Researcher: What are the sequences?

The target is the E1B small T-antigen of human adenovirus B serotype 7: MEVWAILEDLRQTRLLLENASDGVSGLWRFWFGGDLARLVFRIKQDYREEFEKLLDDIPGLFEALNLGHQAHFKEKVLSVLDFSTPGRTAAAVAFLTFILDKWIRQTHFSKGYVLDFIAAALWRTWKARRMRTILDYWPVQPLGVAGILRHPPTMPAVLQEEQQEDNPRAGLDPPVEE

The starting design is an 81-residue minibinder: MSEREKKILERAKAFFDYFYEEAKAGNIKVLSILEKQKDIILDMLKKNGYSEDFIKLFLKIYKKGMKKIKKLLEEKKKASQ

A model of the two together, with the target as the first chain:
């Protein structure tokens, strides 16, 4: 749930992407980056080969983005993001951070522009899908009729982290479904 | 002690456990790395509003960890002679 709460706010979304990006040192991320950014960074590293394969299916993505053409990005990247669980959401953020890192290396746009663009895209995509994700993940009363007026006071404990921070090299296993 | 201070100390333990194992594995540059990183971490603690008392505690723990690694490296050097 923490990841979904962060995605509600554009500034926090931008900060998460920045702190998980290659633009932040591993030392700084270890001491000060926060648990979610460390998790997203670890997912980015663990799924690097899978993310490379996904990008191989989008030829010319960065060339089009550099020309201001967003159709492939919207249709091939944003449309396939999976927010159905907190863990899948973290993987979606990691994939966008992977794209962010690659785009920065091959663009004349500033790092700030690229980060703003990806953050806004992620934030808008989450906002468009968040109600469906919440309803499917939380099989409590529908938000419609009675659910609007009688919210359950309890949230599922997605967890907790019993803080499992490791050294700068990781040892943190990302939650598969959280 | 505050929750964020407890987290920093937990990170410090993991940090020094990692570098202790690096020193055991033969990385003789561990102490120079730790000395350079010390000033960066202390500056970040100050900029993030940690109290002077906590920063003094952190520095004491940091220096103790460096001393332990220095002793390990000296013992390995003697054993290889």
């Amino acid at each position: 749930m923490e990841v979904w709460a962060i995605l509600e706010d554009l500034r926090q979304t931008r900060l998460l992407l920045e702190n998980a990006s290659d633009g932040v040192s591993g030392l700084w991320r270890f001491w000060f980056g926060g648990d979610l950014a460390r998790l997203v960074f670890r997912i980015k590293q663990d799924y690097r080969e899978e993310f490379e394969k996904l990008l191989d299916d989008i030829p010319g993505l960065f060339e089009a983005l550099n020309l201001g053409h967003q159709a492939h990005f919207k249709e091939k990247v944003l449309s396939v993001l999976d927010f159905s669980t907190p863990g899948r959401t973290a993987a979606a953020v990691a994939f966008l951070t992977f794209i962010l890192d690659k785009w920065i290396r091959q663009t004349h746009f500033s790092k700030g522009y690229v980060l703003d663009f990806i953050a806004a895209a992620l934030w808008r995509t989450w906002k468009a899908r968040r109600m469906r994700t919440i309803l499917d993940y939380w099989p409590v009363q529908p938000l419609g009729v009675a659910g609007i007026l009688r919210h359950p006071p309890t949230m599922p404990a997605v967890l907790q982290e019993e803080q499992q921070e490791d050294n700068p090299r990781a040892g943190l296993d990302p939650p598969v479904e959280e | 002690m505050s929750e964020r201070e407890k987290k920093i100390l937990e990170r410090a333990k993991a940090f020094f456990d990692y570098f202790y194992e690096e020193a055991k594995a033969g990385n003789i540059k561990v102490l120079s790395i730790l000395e350079k990183q010390k000033d960066i971490i202390l500056d970040m603690l100050k900029k993030n509003g940690y109290s002077e008392d906590f920063i003094k505690l952190f520095l004491k723990i940091y220096k103790k960890g460096m001393k332990k690694i220095k002793k390990l490296l000296e013992e390995k050097k003697k054993a290889s002679q």

Where do they meet?

Modeller: At a helical aromatic patch on the target: Trp28, Phe30, Trp31 and Phe32. The binder covers it with Ile8, Arg11, Ala12 and Phe15 from helix 1, Ile41, Met44 and Leu45 from helix 2, and Phe58 from helix 3. All structures and outcomes here are computed predictions, not measurements. Each binder mutant is built on and compared with the best design so far, the reference.

Researcher: Does Ile8→Trp/Arg11→Trp show enhanced affinity over the start?

Modeller: No, predicted affinity is diminished. Ile8 lies against target Trp31 and Phe32, and Arg11 against Phe30 and Trp31. With both tryptophans, the binder cannot be placed reliably. Their combined bulk may crowd the patch.

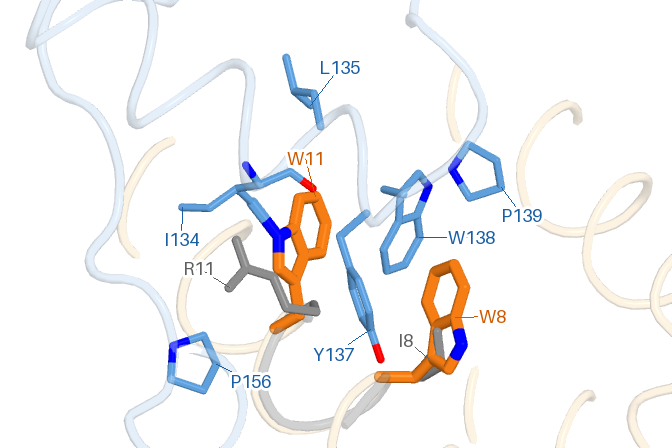
Ile8→Trp/Arg11→Trp, with old side chains gray, new ones orange, and target residues, including Ile134 and Trp138, blue. In every panel, a dashed line is a polar contact in that particular model; the discussion ignores those that don't recur across predictions.

Researcher: Does Ala14→Ile/Asn48→Lys help or hurt?

Modeller: It helps predicted binding greatly and becomes the reference. In helix 1, Ala14 only grazes target Phe30, whereas isoleucine rests against it. In helix 2, Asn48 hardly reaches target Phe32, whereas lysine lies along both Trp28 and Phe32, probably using its hydrocarbon stem. Either or both may supply the gain.

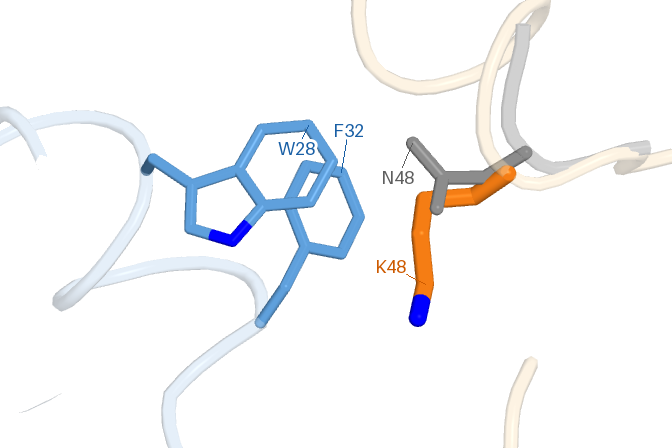
Asn48→Lys with target Trp28 and Phe32.

Researcher: Does Arg11→Tyr/Gln37→Tyr do anything to binding at all?

Modeller: Yes, it is predicted to weaken it sharply. In the reference, Arg11 hydrogen-bonds to the backbone of target Phe30 and touches Phe30, Trp31 and Arg38, despite the last one's like charge. Gln37, in helix 2, meets target Leu27. The mutant has no dependable pose, perhaps because tyrosine cannot reproduce arginine's contacts.

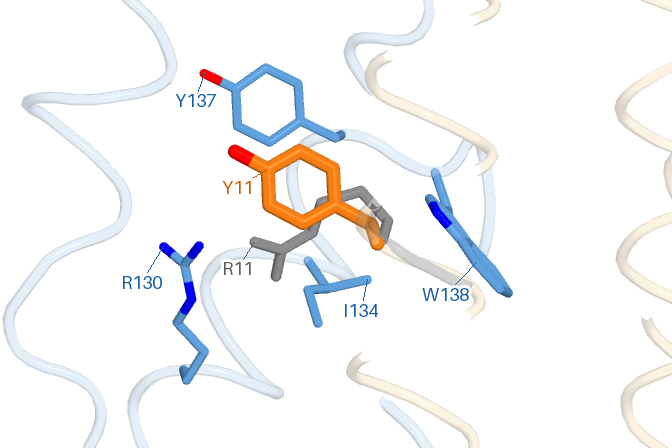
Arg11→Tyr with target Arg130, Ile134, Tyr137 and Trp138.

Researcher: Rank Ile28→Gly/Met44→Tyr/Gly65→Met/Met66→Ser against the reference: which binds more strongly?

Modeller: The reference, by a wide predicted margin. Of these positions, only Met44 steadily touches the target, at Leu27, Trp28 and Phe32. The mutant's placement is uncertain. Losing methionine's fit could be responsible, as could the loop and helix 3 mutations disturbing the binder's fold.

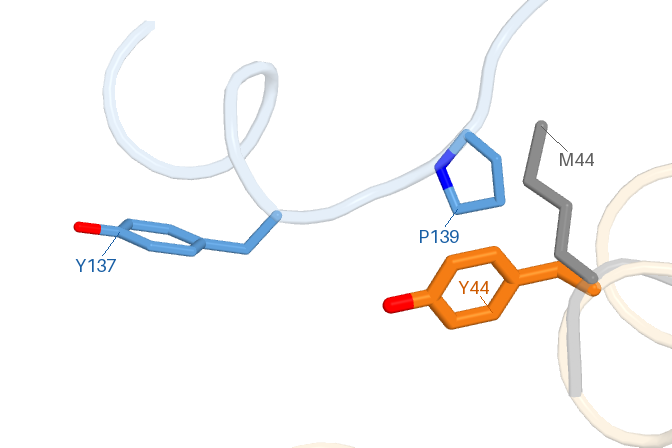
Met44→Tyr with target Tyr137 and Pro139.

Researcher: Would Ile14→Thr/Phe58→Met help or hurt the interaction?

Modeller: It would hurt badly, the prediction says. Both positions keep their target partners, Phe30 and Trp31 respectively. Binder Arg11 moves its backbone hydrogen bond from target Phe30 to Trp31 and gains a salt bridge with Asp35, while binder Tyr18 bonds to the backbone of target Leu172. Those additions apparently cannot offset a more polar residue at 14 and a lost ring at 58.

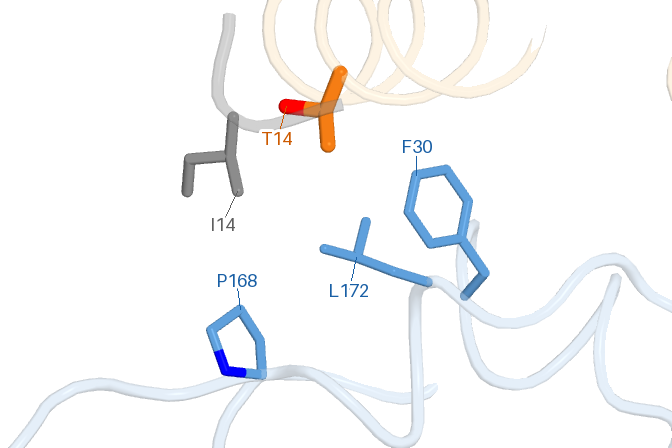
Ile14→Thr with target Phe30, Pro168 and Leu172.

Researcher: Does Glu10→Lys/Tyr18→Phe enhance affinity?

Modeller: No, computed affinity is comparable, so the reference stays. Position 10 makes no steady contact either way. Phe18, also in helix 1, newly meets target Gly171 and Leu172, and binder Arg11 gains a salt bridge with target Asp166. Contacts in this region seem to add little here.

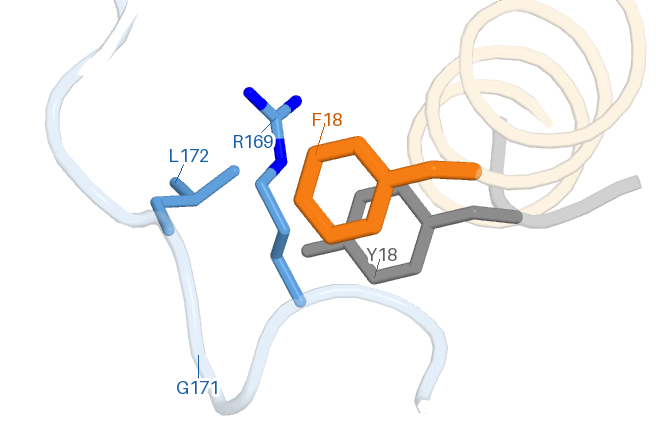
Tyr18→Phe with target Arg169, Gly171 and Leu172.

Researcher: Does Arg11→Trp/Phe15→Gln/Leu45→Trp/Lys48→Val help or hurt?

Modeller: It hurts modelled binding severely. Arg11 and Phe15 cover target Phe30 and Trp31, while Leu45 and Lys48 cover target Phe32. Replacing all four leaves no credible pose, and the blame cannot be divided.

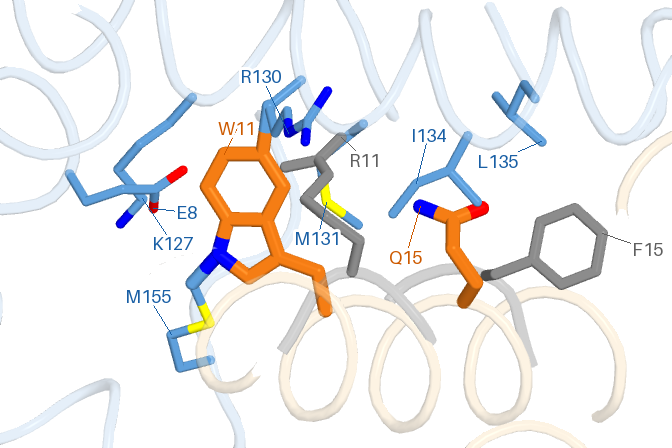
Arg11→Trp/Phe15→Gln with target residues including Arg130, Met131 and Ile134.

Researcher: Does Ile14→Tyr/Lys48→Trp change binding at all?

Modeller: Yes, predicted binding is much weaker. Ile14's contact with target Phe30 and Lys48's with target Trp28 and Phe32 give way to an unresolved arrangement. An aromatic patch need not welcome more rings; these may be too bulky.

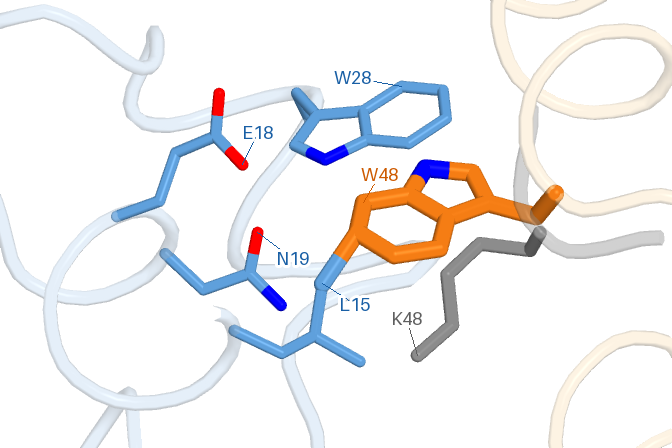
Lys48→Trp with target Leu15, Glu18, Asn19 and Trp28.

Researcher: Which binds more strongly, Ile8→Phe/Phe15→Ile or the reference?

Modeller: The reference is predicted to be far stronger. Ile8 and Phe15 both touch target Trp31, and exchanging them leaves no trustworthy pose. Composition is unchanged, which suggests that it matters where each shape sits.

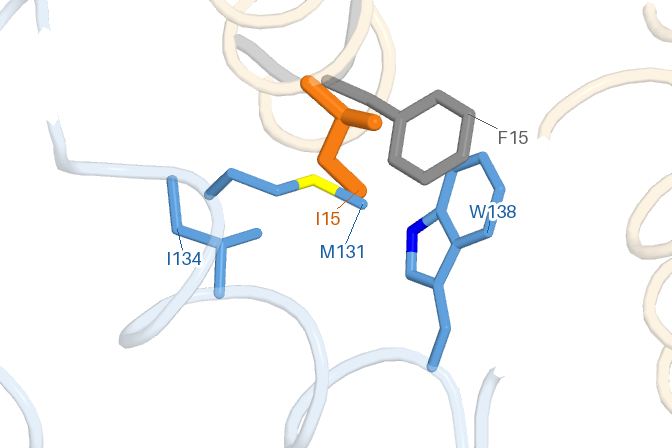
Phe15→Ile with target Met131, Ile134 and Trp138.

Researcher: Would Glu10→Lys/Phe19→Tyr/Glu22→Lys/Lys63→Glu help or hurt?

Modeller: It would help, by the prediction, and all four mutations carry forward. The pose shifts, but none of these helix 1 and helix 3 positions steadily touches the target before or after, so the contacts don't explain the gain.

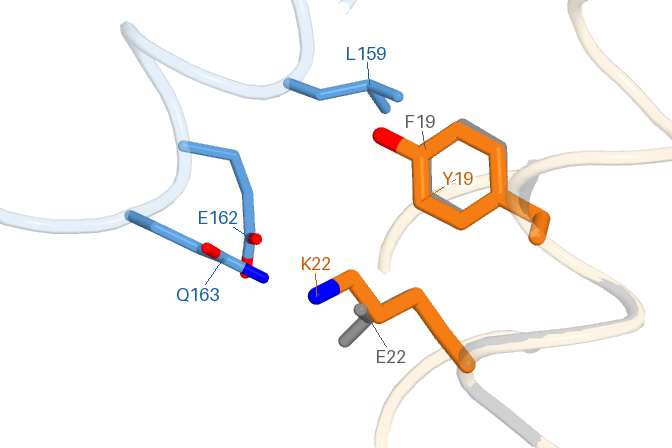
Phe19→Tyr/Glu22→Lys with target Leu159, Glu162 and Gln163.

Researcher: Does Ile14→Leu/Phe15→Tyr/Tyr19→Val/Ile33→Lys show enhanced affinity?

Modeller: No, expected affinity is greatly diminished. In a shifted pose, position 14 leaves target Phe30 for Met155. Tyr15 reaches additional target residues, and Lys33 in helix 2 forms a salt bridge with target Asp173. However, binder Arg11 and Ala12 lose target Trp31, and Arg11's hydrogen bond to target Phe30 disappears. The central losses probably outweigh the additions.

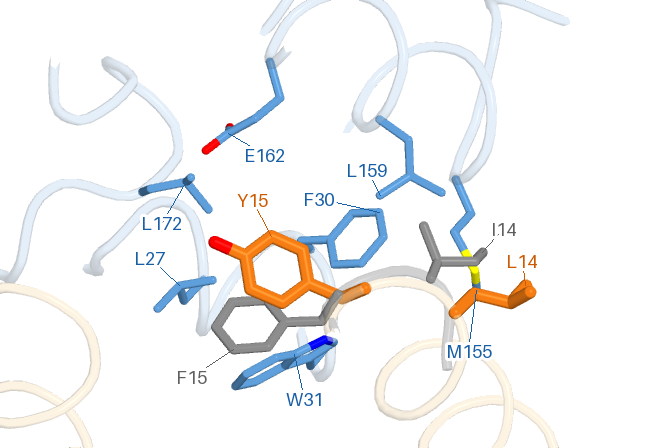
Phe15→Tyr/Ile14→Leu with target residues including Phe30, Trp31 and Met155.

Researcher: Does Ile8→Trp/Lys22→Tyr help or hurt?

Modeller: Neither; predicted binding is similar, and the reference stands. Trp8 keeps target Phe32 but gives up Trp31, while Tyr22 newly reaches target Pro174 and Pro175. As the pose moves, binder Ile41 and Met44 lose some packing, so gains and losses may cancel. Tryptophan can thus be tolerated at 8, which casts suspicion on Arg11→Trp in the first mutant.

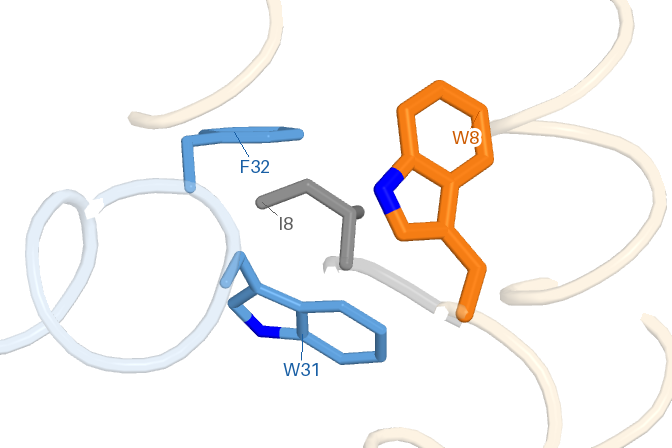
Ile8→Trp with target Trp31 and Phe32.

Researcher: Does Arg11→Asp/Phe15→Tyr/Met44→Ile/Lys48→Trp do anything to binding?

Modeller: Yes, it weakens computed binding drastically. The original residues together touch all four aromatics of the target patch, and the mutant finds no reliable placement. Aspartate might seem to suit target Arg38, but it lacks arginine's reach and donor groups. Its own effect isn't isolated here.

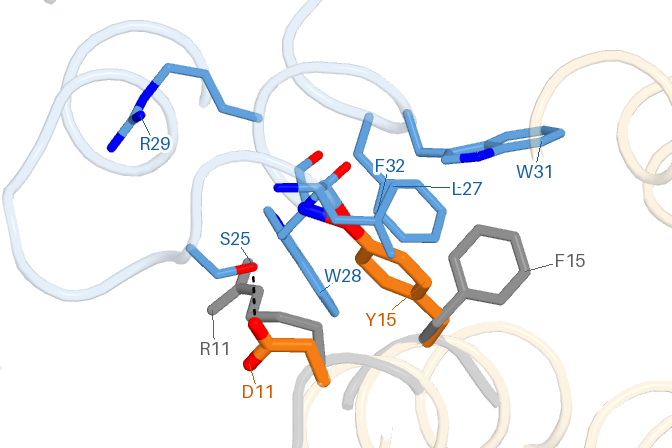
Phe15→Tyr/Arg11→Asp with target residues including Trp28, Trp31 and Phe32.

Researcher: How does Ala12→Lys/Tyr50→Phe rank against the reference?

Modeller: The mutant appears slightly stronger in the prediction and becomes the reference. Lys12 keeps alanine's contact with target Trp31, and loop position 50 moves from target Phe32 to Trp28. With the pose shifted, binder Phe16 reaches target Trp31 and binder Tyr18 hydrogen-bonds to target Asp173. Binder Ile8 and Met44 lose target Phe32, which may limit the gain.

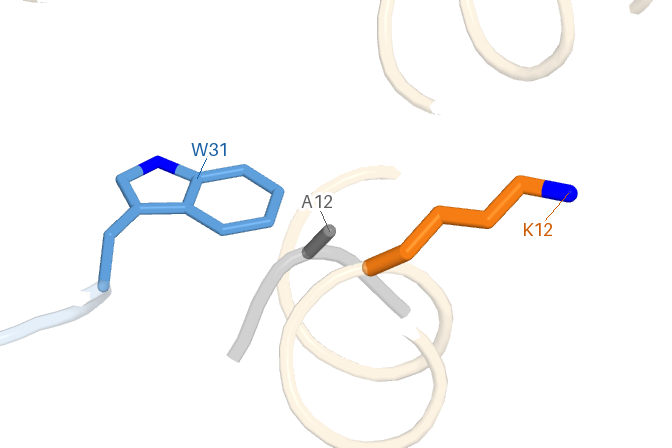
Ala12→Lys with target Trp31.

Researcher: Would Lys10→Glu/Arg11→Lys/Ile40→Leu/Met44→Tyr help or hurt?

Modeller: It is predicted to hurt greatly. Lys11 forms a salt bridge with target Asp35 but lacks arginine's bond to the Phe30 backbone. Leu40 only brushes target Leu27, where isoleucine sits against it. Tyr44 retains target Trp28, and position 10 still has no steady partner. The pose shifts, and binder Ile8 and Lys12 lose target Trp31, so a looser hold on the patch is a plausible cause.

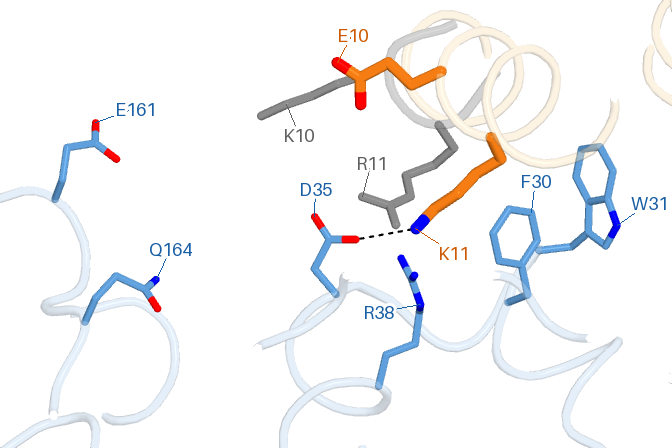
Arg11→Lys/Lys10→Glu with target residues including Phe30, Trp31, Asp35 and Arg38.

Researcher: Which design is best overall?

Modeller: The one combining Ala14→Ile/Asn48→Lys, Glu10→Lys/Phe19→Tyr/Glu22→Lys/Lys63→Glu and Ala12→Lys/Tyr50→Phe. Its interface is confidently modelled, and its predicted binding is far better than the start's.

Its sequence is: MSEREKKILKRKKIFFDYYYEKAKAGNIKVLSILEKQKDIILDMLKKKGFSEDFIKLFLKIYEKGMKKIKKLLEEKKKASQ

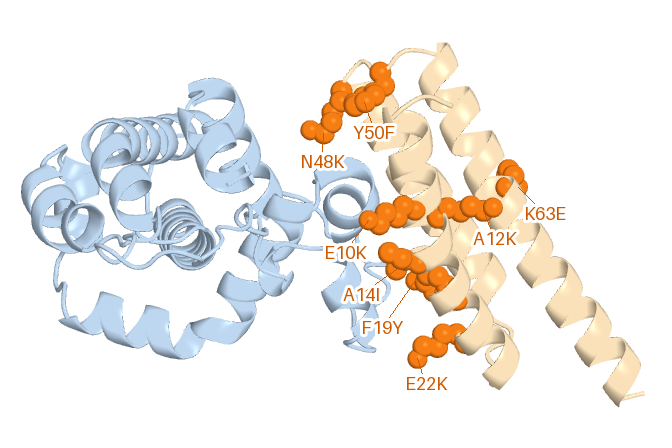
The final complex, with the target pale blue, the binder pale orange, and side chains differing from the start as orange spheres.

Researcher: What does this target want from a binder?

Modeller: The predictions favor close nonpolar packing over target Leu27, Trp28, Phe30, Trp31 and Phe32. On binder helix 1, that means branched isoleucine at 14, phenylalanine at 15, and arginine at 11, which both packs and hydrogen-bonds to the target backbone. Binder Ile8, Lys12, Phe16 and Phe58 surround target Trp31. Helix 2 is best served by aliphatic Ile40, Ile41, Met44 and Leu45, with a long, slender lysine at 48.

They disfavor replacing Arg11 or Phe15, putting large rings at 14, 44 or 48, and trading central packing for outlying salt bridges. Because the mutations come in groups, each single-position preference remains an inference.